Fitting a minibinder to the surface of CheW

A protein surface that mixes hydrophobic side chains with polar loops poses a double problem. A binder has to cover the nonpolar groups closely, yet any polar group that it cuts off from water needs a new hydrogen-bonding partner. The site considered here, on the chemotaxis protein CheW from Thermosynechococcus, is such a surface, built mostly from loops and strands.

The target sequence is: MLGAAPSLNHGEGRGGTLRDRPQGAPYLRLFVHDQLTALLPMTEIQQVLVIPPQQLTVIPNMAAVVMGLLNFRNRIVWVLDLAQLLHLDPLEVDTPLLTIAVLQTAKGYLGLALKEVRGIIRLPEGAIQSPVGTVSAALVPYLKGCCHLGEELFFILDGAAIAERSYSSVLTVDVG

The starting binder, with 70 residues and three helices, is: QTLTEKIIAEVIELFAPNPIGGEEKSLKEQKKIVEKLLKRLKRERKPGDKDGEFYEKLLKKLIKTLEQNN

The predicted pose of the binder on its target:
């Protein structure tokens, strides 16, 4: 049924005691597209929201990747379609609920709409490899790296790079 | 630059991201600015202008968004 290795947590091994703690930094596992399994460092995430798409205020004349504005904890936050940002097919929004990972970066808050959150994976720093040669050149600027866990390849997103590119080139008026 | 393009540009500028540690306008202040934009649009648009009607609805929805916290 599920062929992937869904977790690196130590919770099922021999070490059920308080001394046997999970190793490695935590990452949120994201389902963005069937052919892309992404991880986002938990240190870059403020919160995950699940809301009706109608709560977004759509702003016209912006790039298609810009889904709208959201009021999050007394702050107005832009929400982008993560799939489109990564050059994949657009997120389908004809569902009752939309999942948004709210990033906290040096450039401020940014919402990334995505299909599903699939749990938390812990990675040691030595597990992350260069994405060059493994992914298309268009994806490389958005990644910290990639890693192989068993037969599955994960792409490690760089929230700071995502925010920087979004604010410098995406969140502008599109007069086309 | 059309009236509606100017209004949208001001909306984008109003909600431009703030660096961590920077000062940010409160929701109340942001709401006042959007209300001024709505007044300007109502004053300056032509009667029966379908674009103007669309942007009035947009700014009204944005005001409601500023009133509703998630």
């Amino acid at each position: 049924m599920l062929g992937a290795a869904p977790s690196l947590n130590h919770g099922e091994g021999r070490g059920g005691t308080l001394r046997d703690r999970p190793q490695g930094a935590p990452y949120l596992r994201l389902f963005v597209h069937d052919q892309l399994t992404a991880l986002l460092p938990m240190t870059e995430i403020q919160q995950v929201l699940v809301i009706p798409p109608q709560q977004l205020t759509v702003i016209p004349n912006m790039a298609a990747v810009v889904m709208g504005l959201l009021n999050f904890r007394n702050r107005i936050v832009w929400v982008l379609d993560l799939a489109q940002l990564l050059h994949l097919d657009p997120l389908e929004v004809d569902t009752p609920l939309l999942t948004i990972a709210v990033l906290q970066t040096a450039k401020g808050y940014l919402g990334l709409a995505l299909k599903e959150v699939r749990g938390i994976i812990r990675l040691p720093e030595g597990a992350i490899q260069s994405p060059v040669g493994t992914v298309s050149a268009a994806l490389v600027p958005y990644l910290k790296g990639c890693c192989h866990l068993g037969e599955e390849l994960f792409f490690i997103l760089d929230g700071a790079a995502i925010a920087e590119r979004s604010y410098s080139s995406v969140l502008t008026v599109d007069v086309g | 630059q059309t009236l509606t393009e100017k209004i949208i540009a001001e909306v984008i500028e109003l909600f431009a991201p703030n660096p961590i540690g920077g000062e940010e306008k409160s929701l109340k202040e942001q709401k006042k600015i959007v209300e001024k934009l709505l007044k300007r649009l109502k004053r300056e648009r032509k009667p029966g202008d379908k674009d103007g009607e669309f942007y009035e609805k947009l700014l009204k929805k944005l005001i409601k968004t500023l009133e509703q916290n998630n």

All structures and binding effects described here are model predictions, and experiments could show something different.

At the start, the binder's first helix lies against target residues that include Ile59, Met62 and Trp78. Its second helix touches the target's Asn74 and Ile76, and its third runs past the target's Thr57 and Pro60. Each trial makes one mutation in the incumbent, the best design so far, and is ranked against it.

Trial 1 makes Lys61His in the binder's third helix, and the variant ranks far worse. The lysine rests against the target's Thr57, whereas with histidine the binder cannot be placed reliably, so there are no new contacts to read. Perhaps a short, rigid, mostly neutral ring cannot stand in for a long, flexible chain with a charged tip.

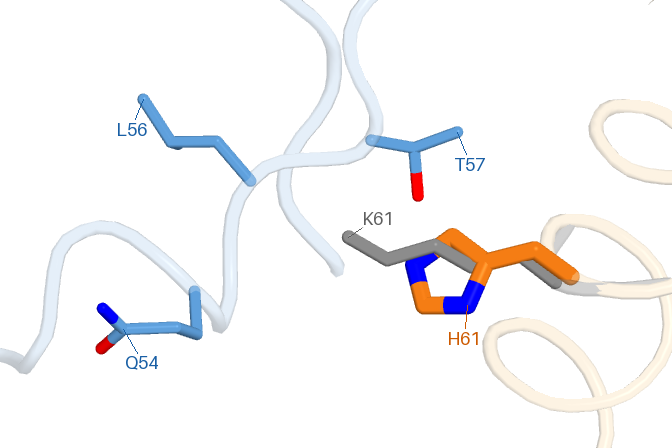
Lys61His is shown with the old side chain in gray, the new one in orange, and target residues Gln54, Leu56 and Thr57 in blue. Throughout, dashed lines are the polar contacts of just the one model drawn; the text follows the consensus of the predictions, so the two can differ.

In trial 2, Ala9Glu in the first helix is predicted to be harmless. Alanine only grazes the target's Val173, and the longer glutamate packs against it, while binder Leu62 loses touch with target Thr57. The exchange brings no net gain, and like every tie it leaves the incumbent in place.

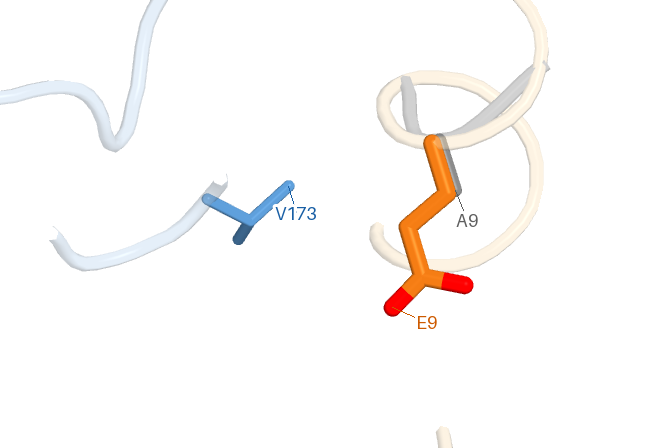
Ala9Glu is shown beside the target's Val173.

Trial 3, Lys61Val, is predicted to be very harmful. Where lysine lay against the target's Thr57, valine yields no dependable model of the complex. Valine is short, branched and less suited to a helix, but since histidine also fares badly, the simpler inference is that lysine's reach or charge matters.

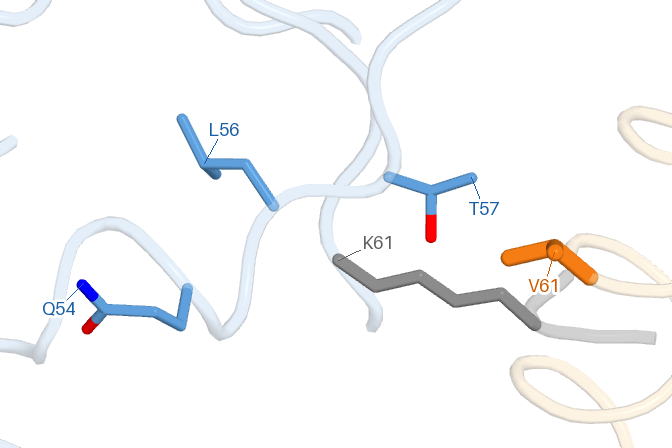
Lys61Val is shown with target residues Gln54, Leu56 and Thr57.

With Pro17Lys, in the loop after the first helix, the design in trial 4 ranks worse. Proline sits against the target's Tyr167, but the lysine variant's position on the target is uncertain. A positive charge may be unwelcome near the target's Lys107, although there are no contacts to confirm this.

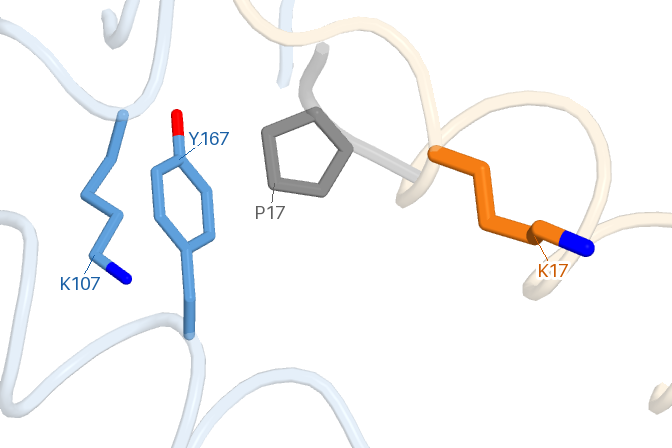
Pro17Lys is overlaid on the earlier design's pose, with the target's Lys107 and Tyr167.

Trial 5 introduces Leu58Phe in the third helix, which ranks far better and becomes the incumbent. Leucine reaches only the target's Pro60, while phenylalanine lies along Thr57, Val58, Ile59 and Pro60. The broad, flat ring probably covers this loop more completely, shielding more nonpolar surface from water. Elsewhere, binder Asn70 gains hydrogen bonds with target Asn71 and Asn74, and binder Tyr55 loses its bond to target Asn61, so the effect may extend beyond the ring itself.

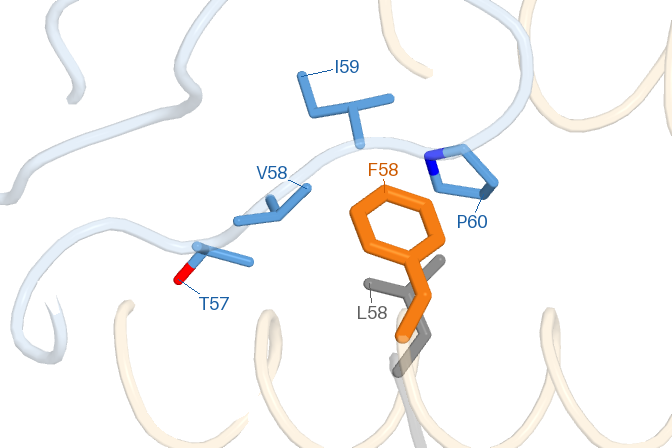
Leu58Phe is shown with target residues Thr57, Val58, Ile59 and Pro60.

Leu27Tyr, in the second helix, ranks far worse in trial 6. Leucine touches both Asn74 and Ile76 of the target, and tyrosine keeps only Asn74. Binder Leu62 trades target Thr57 for Leu69, binder Ile8 leaves target Pro60, and binder Gln68 loses its backbone hydrogen bond to target Asn71. Such scattered changes suggest that the larger ring fits poorly and shifts the way the binder sits.

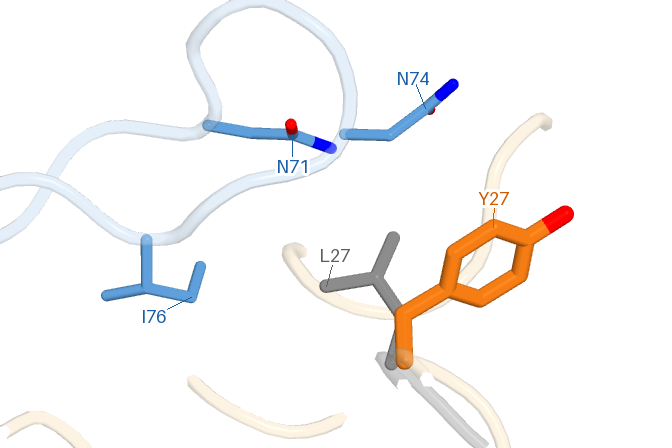
Leu27Tyr is shown with the target's Asn71, Asn74 and Ile76.

Trial 7 makes Phe15Leu in the first helix, a mutation predicted to be harmful. Phenylalanine spans Leu69, Ile76 and Trp78 on the target's strands. Leucine keeps the latter two and the backbone hydrogen bond to Trp78, but no longer reaches Leu69. Other contacts also go, including that of binder Ile12 with target Thr172. The smaller side chain seems to leave this hydrophobic patch incompletely covered.

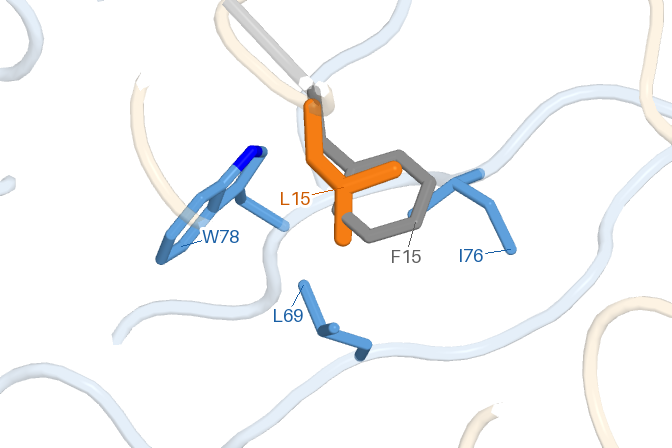
Phe15Leu is shown with target residues Leu69, Ile76 and Trp78.

In trial 8, Glu5Asp in the first helix leaves the ranking about the same. Glutamate leans on the target's Val173, while aspartate, one carbon shorter with the same charge, makes no lasting contact. That packing apparently contributes little, and Glu5 stays.

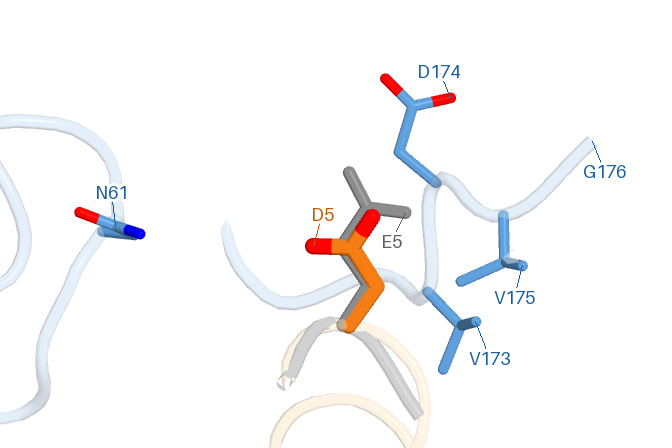
Glu5Asp is shown with the target's Asn61, Val173, Asp174, Val175 and Gly176.

Trial 9, Leu27Ala, ranks worse. Alanine gives up leucine's contacts with the target's Asn74 and Ile76, and more distant losses include that of binder Ile8 with target Val173. Taken with the tyrosine result, this suggests that the position needs a medium-sized side chain, with too much bulk costing more than too little.

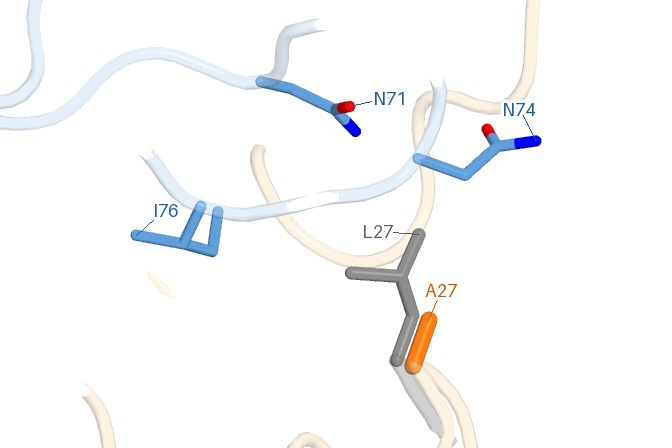
Leu27Ala is shown beside target residues Asn71, Asn74 and Ile76.

The loop mutation Ile20Tyr, in trial 10, is predicted to be harmless. The incumbent's isoleucine touches the target's Gln104, whereas tyrosine finds no consistent partner. The contact appears dispensable, but the ring adds nothing and is not carried forward.

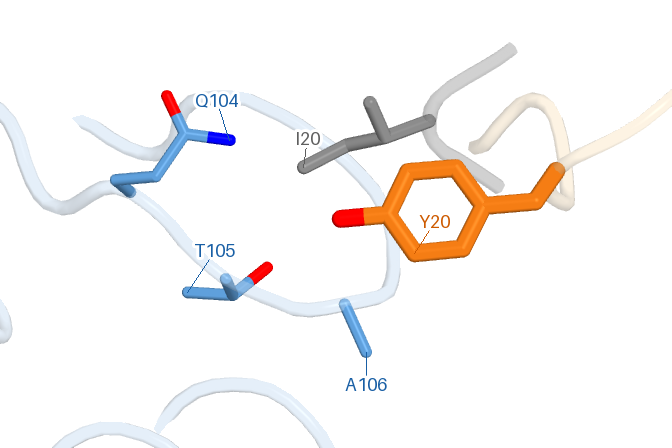
Ile20Tyr is shown with the target's Gln104, Thr105 and Ala106.

Trial 11 places Ile8Arg in the first helix, and the design ranks better. Isoleucine packs against the target's Ile59, Pro60 and Val173. Arginine instead lies against Met62 and hydrogen-bonds to the backbone of Asn61, while binder Tyr55 gains a bond to the backbone of target Pro60. Arginine may suit this loop because its stem can cover nonpolar atoms while its tip donates a hydrogen bond to an exposed carbonyl. The new incumbent carries both Arg8 and Phe58.

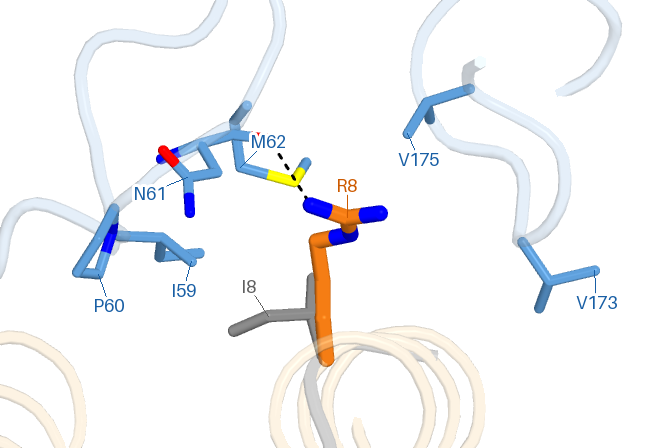
Ile8Arg is shown with target residues Ile59, Pro60, Asn61, Met62, Val173 and Val175.

Glu24Lys reverses a charge in the loop before the second helix, and trial 12 ranks about level with the incumbent. Glutamate's salt bridge to the target's Arg75 gives way to lysine packing against the same residue, which binder Ile20 now touches too. Salt bridges exposed to water are often worth little, and the new packing may offset any loss. Glu24 is retained.

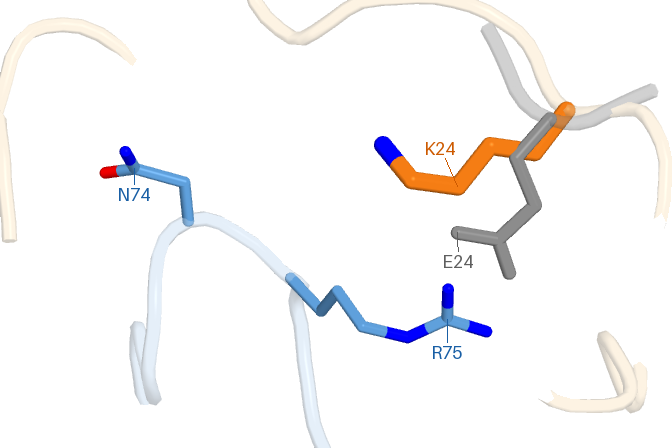
Glu24Lys is shown with the target's Asn74 and Arg75.

In trial 13, Asp51Leu in the third helix is predicted to be harmless. A hydrogen bond to the target's Asn61 becomes a packing contact with it, and binder Glu24 adds packing against target Arg75. Either way of meeting Asn61 seems adequate, and the incumbent keeps its aspartate.

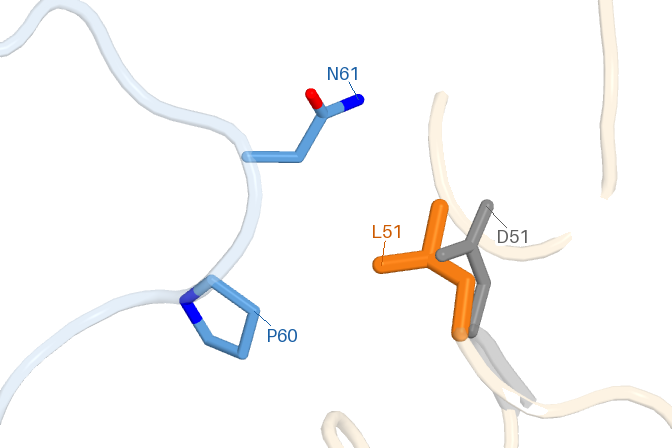
Asp51Leu is shown beside target residues Pro60 and Asn61.

Trial 14, Pro17Ala, makes no appreciable difference to the ranking. In this incumbent, proline contacts the target's Lys107 and Tyr167, and alanine preserves both. Proline stays, though the loop does not appear to depend on its rigid ring.

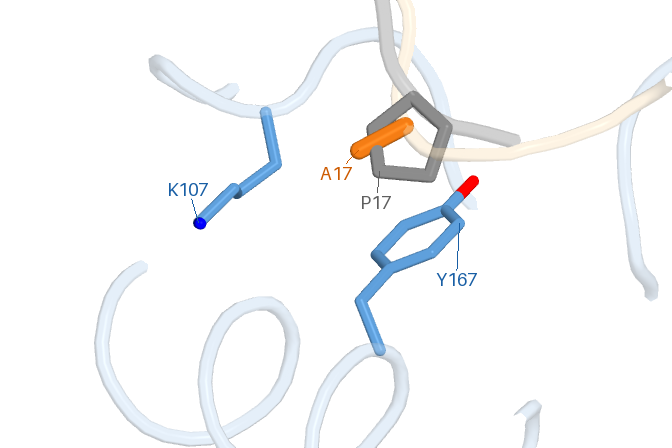
Pro17Ala is shown with the target's Lys107 and Tyr167.

Pro17Asp, in trial 15, also ranks about the same and is not adopted. Aspartate holds neither of proline's contacts with target Lys107 and Tyr167, so losing them is unlikely to explain the earlier lysine result. Lysine's charge or length is a more plausible cause, with the caution that it was tried on a different incumbent.

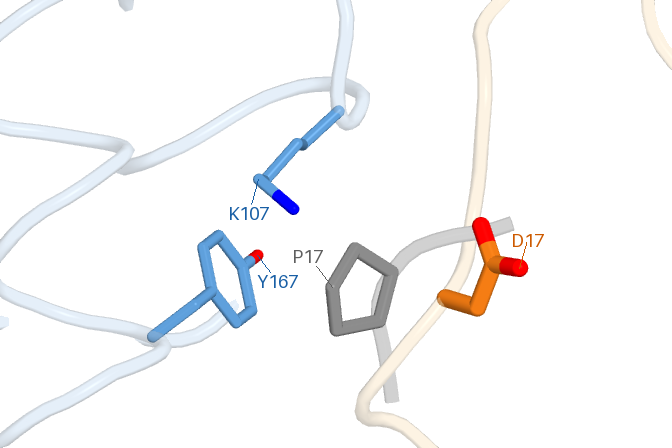
Pro17Asp is shown beside target residues Lys107 and Tyr167.

Trial 16 makes Thr65Ser in the third helix and is predicted to be harmless. Serine keeps the backbone hydrogen bond to the target's Asn71, but loses threonine's packing there and its hydrogen bond to Thr57. Binder residues Leu27, Phe58 and Leu62 also lose contact with target Ile76, Val58 and Thr57, respectively. The contacts do not explain why this costs so little. Thr65 remains.

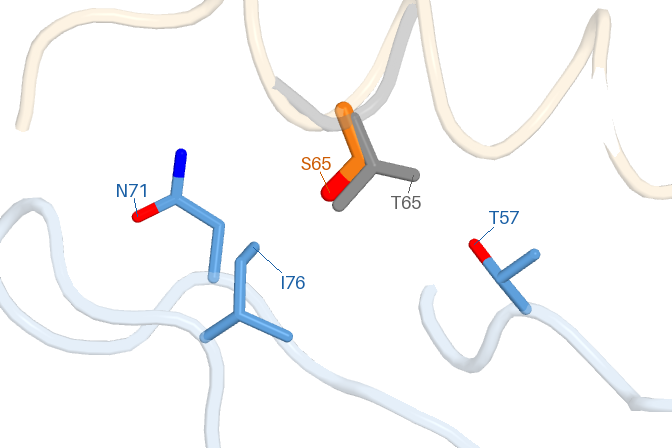
Thr65Ser is shown with the target's Thr57, Asn71 and Ile76.

The best design overall combines Leu58Phe and Ile8Arg. It ranks far better than the start, and its interface is predicted with confidence.

Its sequence is: QTLTEKIRAEVIELFAPNPIGGEEKSLKEQKKIVEKLLKRLKRERKPGDKDGEFYEKFLKKLIKTLEQNN

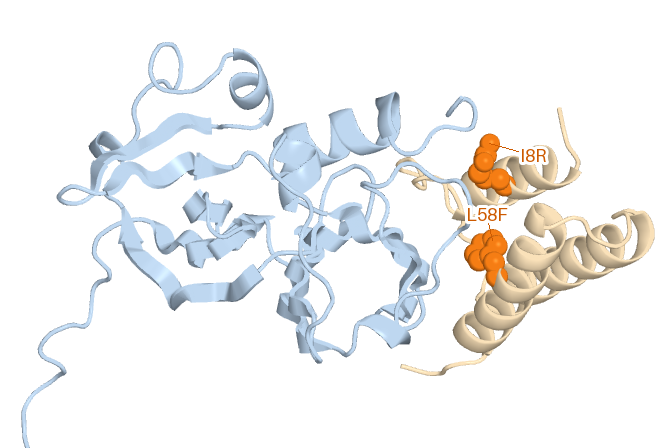
The whole final complex is shown with the target in pale blue, the binder in pale orange, and the side chains from Ile8Arg and Leu58Phe as orange spheres.

For this target, the predictions favor a binder with two aromatic anchors: Phe58 along the target loop from Thr57 to Pro60, and Phe15 across the target's Leu69, Ile76 and Trp78. Leucine does less well at both. They also favor a medium-sized hydrophobic residue at binder position 27, and long, positively charged side chains that can reach the target's backbone at positions 8 and 61. In the final model, Arg8 bonds to the backbone of target Asn61, and Lys61 to that of target Gln54 and Leu56.

The choices they disfavor are histidine or valine at binder position 61, tyrosine or alanine at 27, and lysine at 17. Positions 5, 9, 20, 24, 51 and 65 tolerate the substitutions tried, as does 17 with alanine or aspartate. Predicted binding therefore appears to rest most on close hydrophobic fit at positions 15, 27 and 58, supported by polar reach from 8 and 61.